User: The target is thioredoxin from Haloprofundus.
Target sequence: MTVRLKDFYADWCGPCKTQDPILEELEADYGDVDFEKVNVDEEQDIANQYQVRSLPTLVVENDDGVVDRFVGVTQREDIEAALQEAGA
Starting nanobody, numbered sequentially along the chain: QVQLVESGGGLVRTGGSLRLSCAASGSSVSRSLRKWYRQAPGLQREWIATIISDGKTYYASSVEGRFTGSRENEETVYLYLNNLEPEDTAVYYCEVFDYDSFVNYWGQGTQVTVSS

Co-folded model of the target and the binder:
């Protein structure tokens, strides 16, 4: 099972900077998870596909589809639960 | 569509305990994460716990060690609230993300009141 976390951000997004260290910590602990940063100003089609309306938005998914979606700065433990449900 | 019903709230003294229940029904319930949130008057809704499909539970730091989640089955989960404090007073909500409709569903909530 391939587990992915998409981090939708923009350079102008202040709260995204608050989310970044949480994701960096998780990435260090979950080496088998594909952490993908998606700049919404550069990847508008992907952002629209995932219905991203505000930032930051995180999406955890696996080969079966989306497992969870988070809008706004999200605590490590909530993200970790989604990663574990997805198969990490 | 998904429907959720929270129950088990009530009035309890500081140091007391309660068991909350969340019963869910609908097309995607069997594979969905179950989350508990709470909202005190005048505050934003606060995430407190996520129960994954096998029953393992992840907690916000504010409740870790005092609250315990469990899963009875695909439809029903519990949240055991122990060592309650007045600051735990809130309406407690259960939530599921339905990836078929891409929508989060919430129940009506159950009131927990912790008195001094």
């Amino acid at each position: 099972m391939t587990v992915r976390l998409k981090d939708f951000y923009a350079d102008w997004c202040g709260p995204c900077k608050t989310q970044d260290p949480i994701l960096e910590e998780l990435e260090a602990d979950y080496g088998d998870v594909d952490f993908e940063k998606v700049n919404v100003d550069e990847e508008q089609d992907i952002a629209n596909q995932y219905q991203v309306r505000s930032l930051p938005t995180l999406v955890v998914e696996n080969d079966d589809g989306v497992v969870d979606r988070f809008v706004g700065v999200t605590q490590r433990e909530d993200i970790e639960a989604a990663l574990q449900e997805a198969g990490a | 569509q998904v429907q959720l019903v929270e129950s088990g709230g009530g009035l309890v003294r500081t140091g007391g305990s309660l068991r909350l229940s969340c019963a869910a029904s609908g097309s995607s319930v069997s594979r969905s994460l179950r989350k508990w949130y709470r909202q005190a008057p005048g505050l934003q809704r606060e995430w407190i716990a996520t129960i994954i499909s096998d029953g393992k539970t992840y907690y916000a730091s504010s409740v870790e060690g005092r609250f315990t989640g469990s899963r009875e089955n695909e439809e029903t989960v519990y949240l055991y609230l122990n060592n309650l404090e007045p600051e735990d007073t809130a309406v407690y909500y259960c939530e599921v993300f339905d990836y078929d409709s891409f929508v989060n569903y919430w129940g009506q909530g159950t009131q927990v009141t912790v008195s001094s």
All structures and binding effects here come from computed models of the complex, not from measurements.

In the first round, is the nanobody edit L33->N favourable or unfavourable for binding?

Expert: Strongly unfavourable, by prediction. Binder L33, in CDR1, rests against target D68, A82 and E85, and with asparagine there the model finds no reliable binding position. The two side chains are similar in size, which suggests that leucine's nonpolar surface is what suits the patch around target A82. The starting design remains the reference, the best so far.

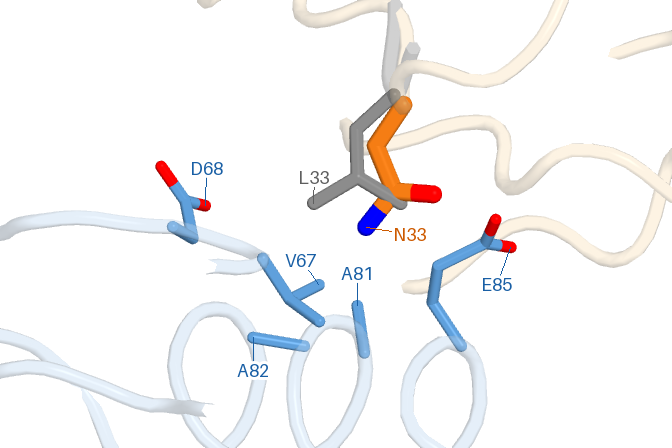
L33->N overlaid on the earlier pose near target D68, A82 and E85, with the old side chain gray, the new one orange and target residues blue. Only one of the repeated predictions is pictured each time, with dashes for its possible hydrogen bonds; the text counts only contacts that most of the models share.

User: With R31->Q, would you expect a stronger or weaker binder?

Expert: Much weaker, as modelled, with no dependable placement on the target. Binder R31, in CDR1, only grazes target E85, so direct contacts do not explain the loss. Its positive charge may help attract this acidic surface from a distance. The reference keeps R31.

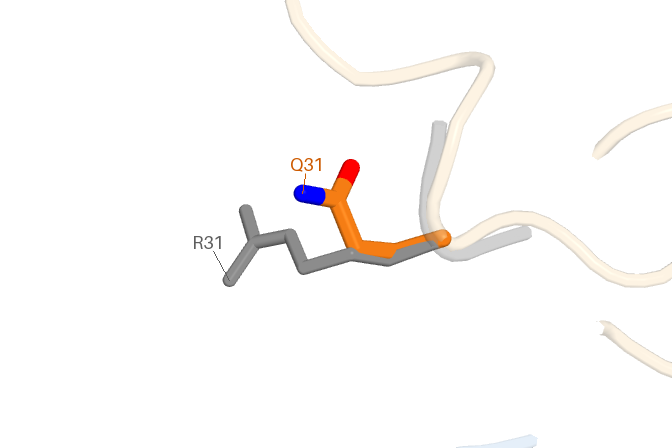
R31->Q overlaid on the earlier pose, with no target residue near enough to draw.

User: How does K35->R + S53->R + Y58->D change binding?

Expert: It is predicted to erode binding severely, leaving the pose unresolved. In the reference, binder K35 forms salt bridges with target D68 and D78, S53 hydrogen-bonds to target E85, and Y58 lies across target E80, A81 and Q84. Arginine at 35 may fit poorly, and aspartate at 58 could repel target E80, but the edits cannot be judged separately. None is kept.

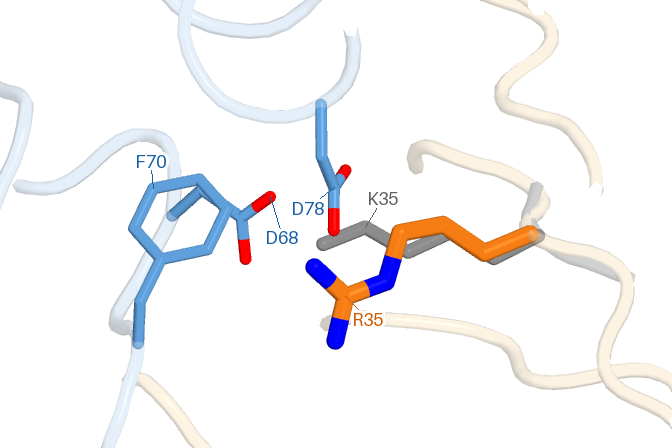
K35->R placed on the earlier pose beside target D68, F70 and D78.

User: Is T50->I + S53->G + F102->W favourable or unfavourable?

Expert: Very unfavourable in the prediction, which yields no trustworthy complex. The CDR2 edits remove the hydroxyls of binder T50 and S53, residues that hydrogen-bond to target D78 and E85 respectively. In CDR3, tryptophan adds bulk where F102 meets target Q51, V66 and R69. Lost bonds or crowding could be responsible, and the reference stands.

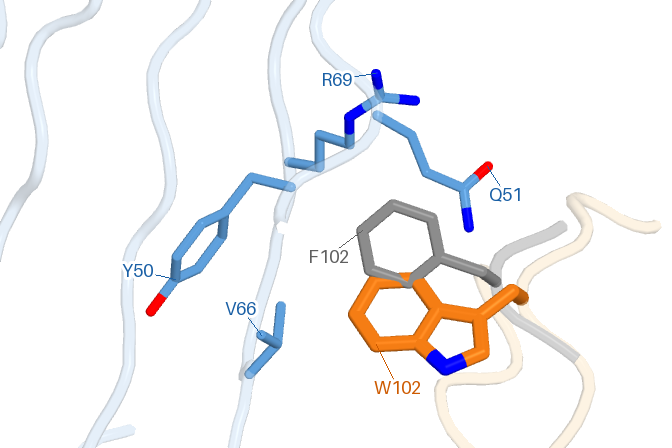
F102->W placed on the earlier pose among target Y50, Q51, V66 and R69.

User: Would S53->R + Y58->F + N104->D give a stronger or weaker binder?

Expert: A much stronger one, by prediction. Binder R53 keeps the backbone hydrogen bond to target E85, and now lies against that residue and forms a salt bridge with it. F58 covers target E80, A81 and Q84 as tyrosine did. In CDR3, N104 had no steady partner, whereas D104 pairs with target R69.

Elsewhere, binder K56 gains a hydrogen bond to target Q84 and F102 a backbone hydrogen bond to target R69, while F97 loses touch with target V66. Better charge matching plausibly drives the gain, though no single edit can be credited. All three enter the new reference.

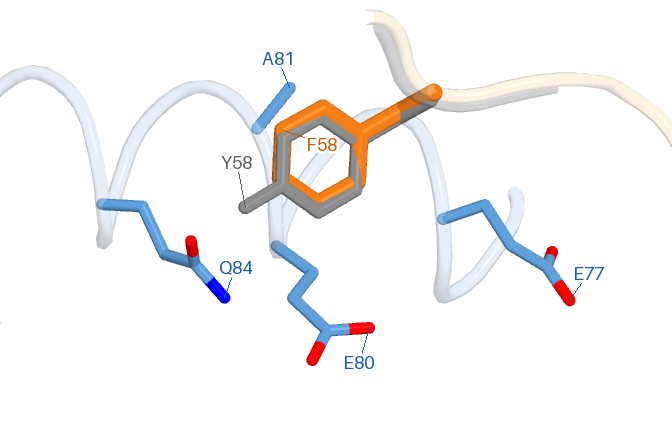
Y58->F beside target E77, E80, A81 and Q84.

User: What does F58->A + Y59->L + Y99->W do to binding?

Expert: It sharply erodes predicted binding. Binder A58 touches target E77 but gives up the ring's coverage of E80, A81 and Q84. Position 59 only brushes target E77 either way. In CDR3, W99 keeps target V66 and adds Y50, and binder L33 picks up target V67. Uncovering the target helix is a likely cost, though it is not isolated. The reference is unchanged.

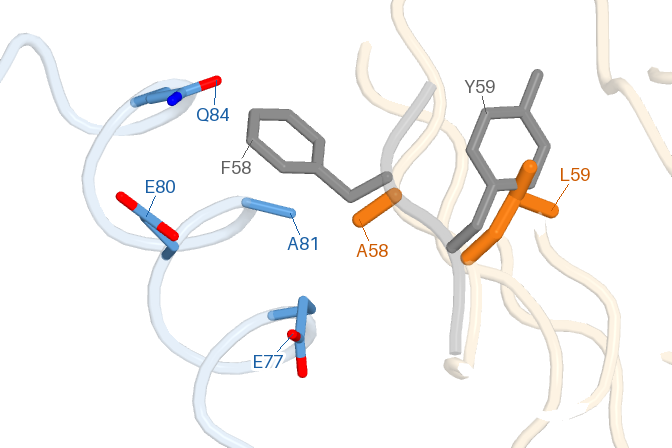
F58->A + Y59->L with target E77, E80, A81 and Q84.

User: Is I52->Y + F58->T + Y59->H favourable or unfavourable?

Expert: Heavily unfavourable, as computed, and the binder has no settled position. Binder I52 sits against target A81 and E85, where tyrosine may be too large. Threonine again removes the ring at 58, while Y59 had little contact to lose. The first two edits look the likelier causes, but the whole set is dropped.

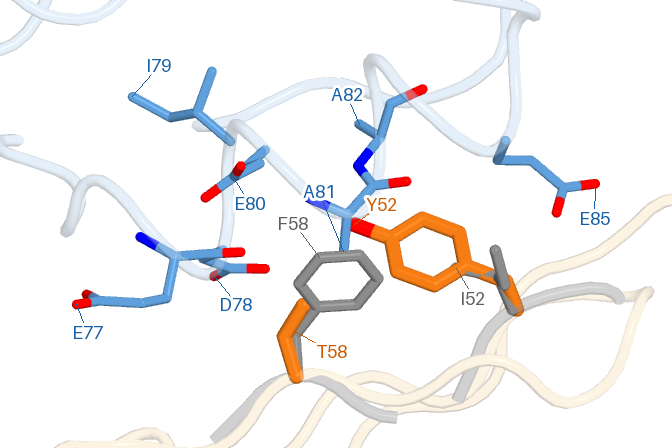
I52->Y + F58->T superimposed on the earlier pose along target E77 to A82 and E85.

User: Stronger or weaker with R31->L + L33->S + K56->R?

Expert: Far weaker, in the model. Binder S33 hydrogen-bonds to target E85 but loses leucine's packing against D68, A82 and E85. L31 stays at the fringe, now uncharged, and R56 preserves the bond to target Q84. Binder T50 also loses its bond to target D78, and F58 its contact with target E80. The losses at 31 and 33 echo the first two rounds, and the edits are not kept.

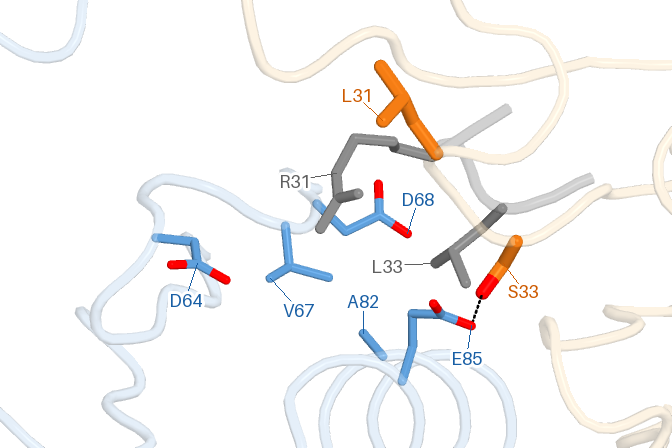
L33->S + R31->L near target D64, V67, D68, A82 and E85.

User: How does R53->I + F97->Y + Y99->E affect binding?

Expert: Predicted binding falls steeply, and no credible pose emerges. Isoleucine cannot make binder R53's salt bridge with target E85. Tyrosine adds a hydroxyl where F97 meets target D68 and R69, and glutamate puts a charge where Y99 touches the nonpolar target V66. Any of these could hurt, and the reference stays.

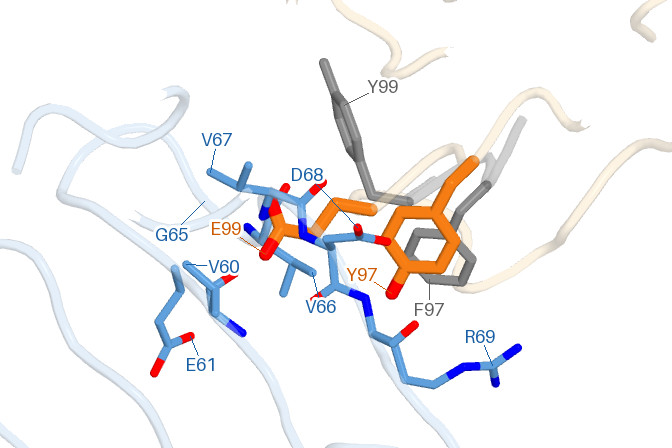
F97->Y + Y99->E superimposed on the earlier pose near target E61, V66, D68 and R69.

User: Is Y99->P favourable or unfavourable?

Expert: Favourable, according to the prediction. Binder position 99 touches target V66 both before and after, so its own contacts do not explain the gain. Proline restricts the backbone and may hold CDR3 in a suitable shape while still offering a nonpolar surface. P99 is carried into the reference, in which binder F97 again reaches target V66 and F102 lies against target Y50, Q51 and V66.

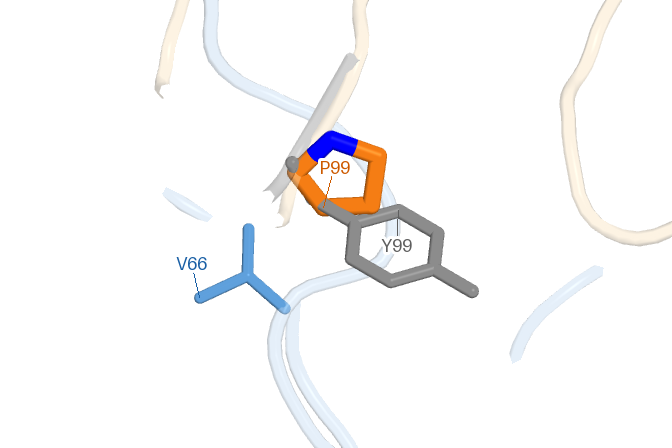
Y99->P next to target V66.

User: Would F97->V make the binder stronger or weaker?

Expert: Much weaker, by prediction. Binder F97 spans target V66, D68 and R69, while valine reaches only D68. Binder F102 comes against target R69, but D104 loses its salt bridge to that residue. Being nonpolar seems insufficient here: the ring's reach probably matters, and it may help position target R69. F97 stays.

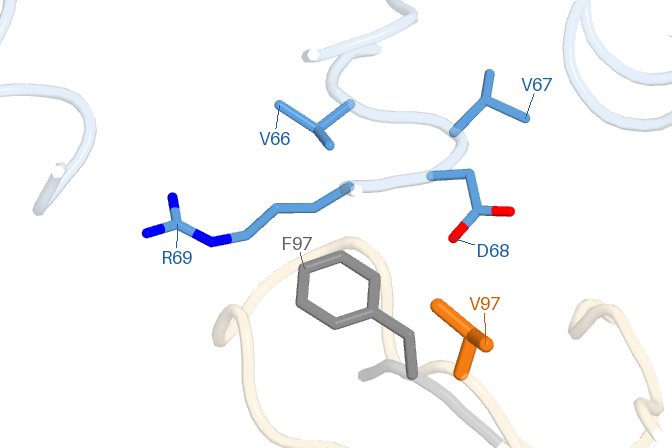
F97->V facing target V66, V67, D68 and R69.

User: How does I52->P + Y59->W + D104->T change binding?

Expert: It greatly erodes binding in the model. Binder P52 only skims target A81 and E85, which isoleucine covered, and T104 cannot keep the salt bridge with target R69. W59 remains marginal near target E77. Hydrogen bonds from binder W47 to target D78 and from K56 to target Q84 also disappear. New packing by binder L33, K35 and F58, on target A81, D78 and E77 respectively, apparently cannot compensate. The reference holds.

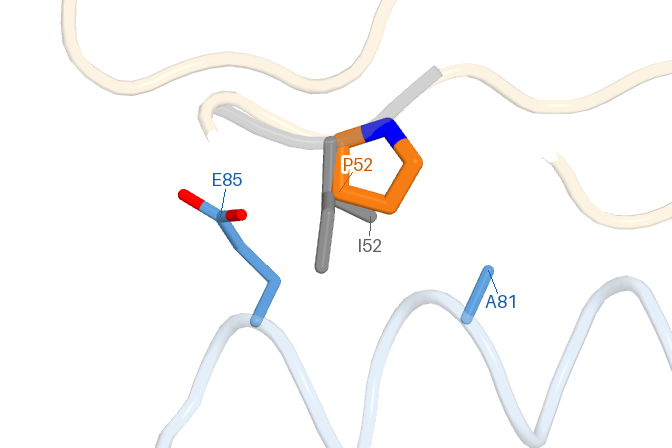
I52->P beside target A81 and E85.

User: Is F102->M favourable or unfavourable?

Expert: Neither; it looks neutral in the prediction. Binder M102 keeps target Q51 and trades Y50 and V66 for packing and a backbone hydrogen bond with target R69. A flexible nonpolar chain seems able to stand in for the ring by finding different partners. With no clear gain, the reference retains F102.

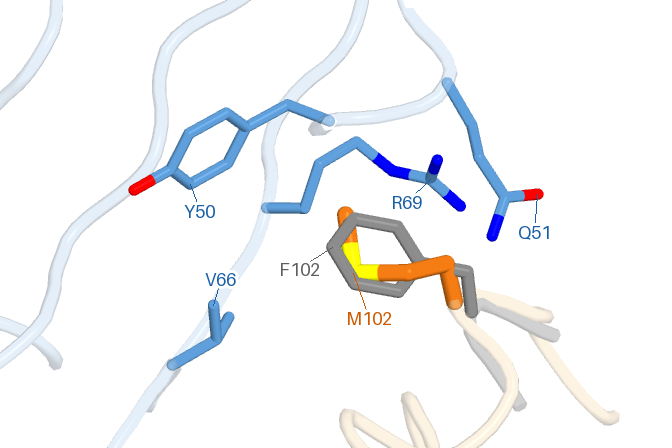
F102->M among target Y50, Q51, V66 and R69.

User: Stronger or weaker with I52->L + R53->Y + F97->N?

Expert: Expected to be far weaker, with no convincing docked arrangement. Leucine changes the branching of binder I52 against target A81 and E85, tyrosine removes R53's charge beside target E85, and asparagine replaces the ring over target V66, D68 and R69. That last change resembles the costly shortening in F97->V, though the others may contribute. Nothing is carried forward.

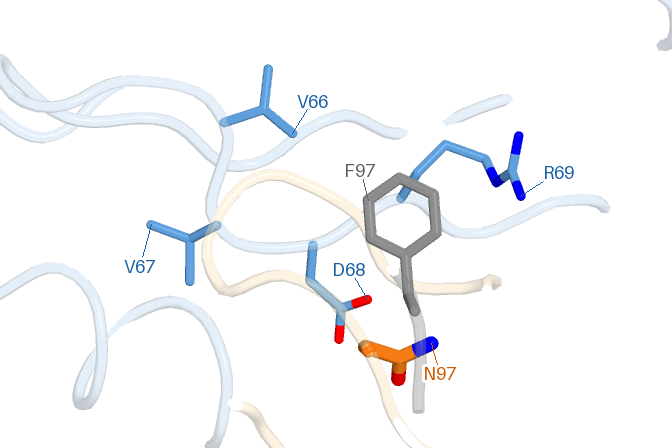
F97->N laid onto the earlier pose by target V66, V67, D68 and R69.

User: What does T50->S + F97->H + S101->V do to binding?

Expert: It erodes predicted binding. Binder S50 has a hydroxyl but loses threonine's hydrogen bond to target D78 and most of its contact with A81. H97 only grazes target V66, V67 and D68, and V101 loses serine's faint touch on target Q51. Binder D104's salt bridge with target R69 goes, as it did with F97->V.

Binder L33 swaps contact with target A82 for a backbone hydrogen bond to E85, and I52 gains target Q84. A looser fit at 50 and 97 may outweigh these additions. The reference is unchanged.

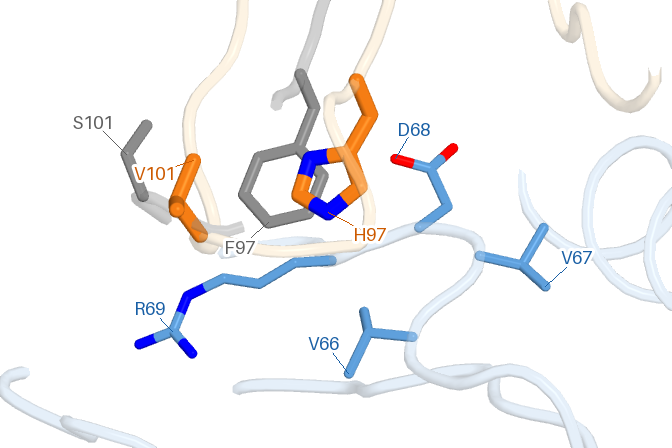
F97->H + S101->V with target V66, V67, D68 and R69.

User: Is K35->N favourable or unfavourable?

Expert: Strongly unfavourable, as modelled, and the binder cannot be placed reliably. Binder K35 bridges target D68 and D78, and asparagine is both shorter and uncharged. This single edit suggests that lysine anchors the interface. Arginine appeared only in a combination that also fared badly, so charge alone may not suffice. K35 stays.

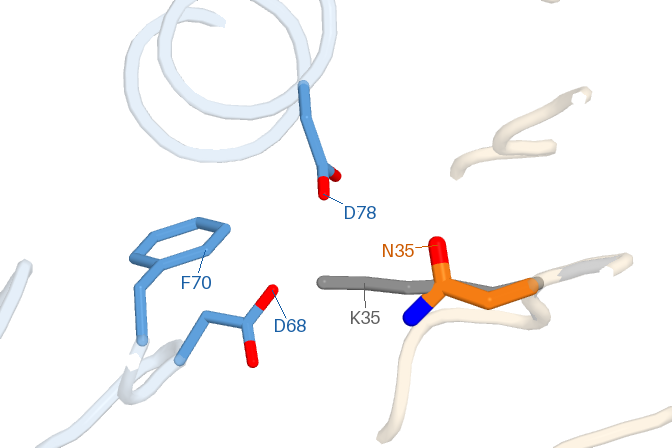
K35->N laid onto the earlier pose near target D68, F70 and D78.

User: Would T50->I alone give a stronger or weaker binder?

Expert: A much weaker one, by prediction. Binder I50 contacts target D78 and A81 but cannot make threonine's hydrogen bond to D78, and the framework residue W47 loses its own bond to that aspartate. Covering a carboxylate while removing its polar partners is probably costly. Taken with the serine variant, this suggests that threonine's hydroxyl and shape both matter. T50 is retained.

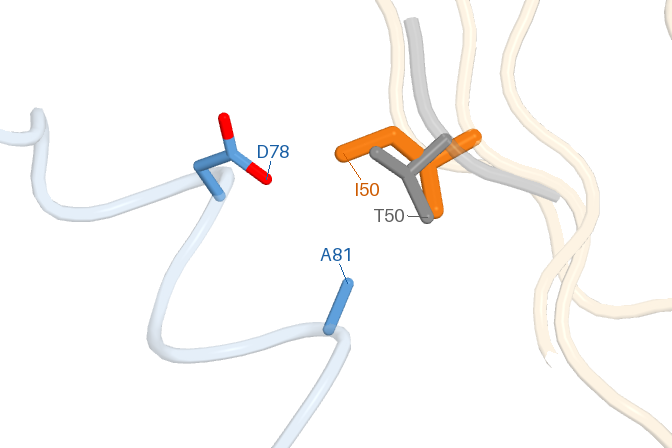
T50->I against target D78 and A81.

User: How does L33->N + R53->S + P99->V change binding?

Expert: It badly erodes predicted binding, leaving no well-defined complex. The edits remove binder L33's nonpolar contact with target D68, A82 and E85, R53's long chain alongside target E85, and P99's rigid ring by target V66. L33->N was very damaging alone in the starting design and may be enough to explain this. The reference stands.

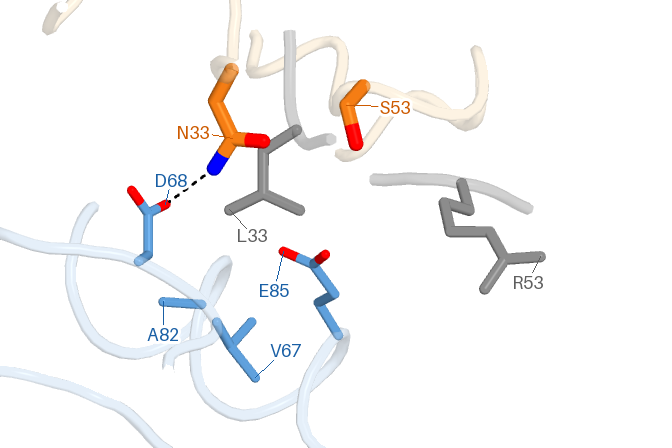
L33->N + R53->S overlaid on the earlier pose near target V67, D68, A82 and E85.

User: Which design is best overall, and what does this target want from a binder?

Expert: The best carries S53->R + Y58->F + Y99->P + N104->D. It is predicted to bind far better than the start, with a confidently modelled interface.
Final sequence: QVQLVESGGGLVRTGGSLRLSCAASGSSVSRSLRKWYRQAPGLQREWIATIIRDGKTFYASSVEGRFTGSRENEETVYLYLNNLEPEDTAVYYCEVFDPDSFVDYWGQGTQVTVSS

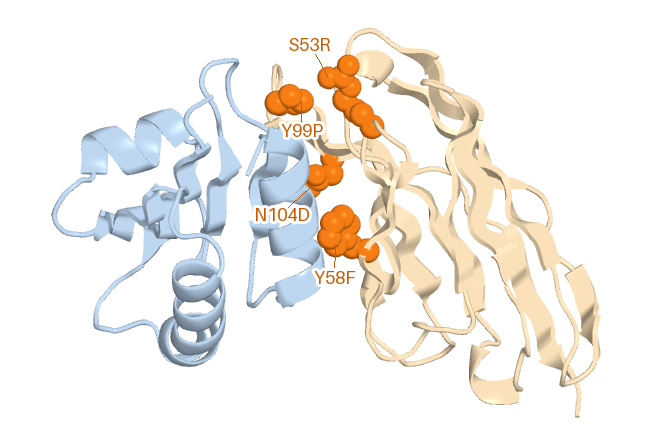
The whole final complex, with the target pale blue, the binder pale orange and side chains that differ from the start as orange spheres.

The predictions favour a binder that meets the target's acidic residues with well-placed partners: lysine at 35 for target D68 and D78, and T50 and W47 hydrogen-bonding to target D78. Along the target helix from E80 to E85, they favour nonpolar binder side chains in L33, I52 and an aromatic ring at 58, with R53 beside target E85 and K56 bonding to target Q84. The evidence for 52, 53, 56 and 58 comes from combined edits, and R53's salt bridge does not persist in the final model.

Around target V66 and R69, they favour phenylalanine at binder 97, proline at 99 and phenylalanine or methionine at 102. Aspartate at 104 complements target R69, although that edit is never tested alone.

They disfavour neutralising binder K35 or the peripheral R31, making 33 polar, removing the hydroxyl at 50, and shrinking the ring at 97 or, less certainly, at 58.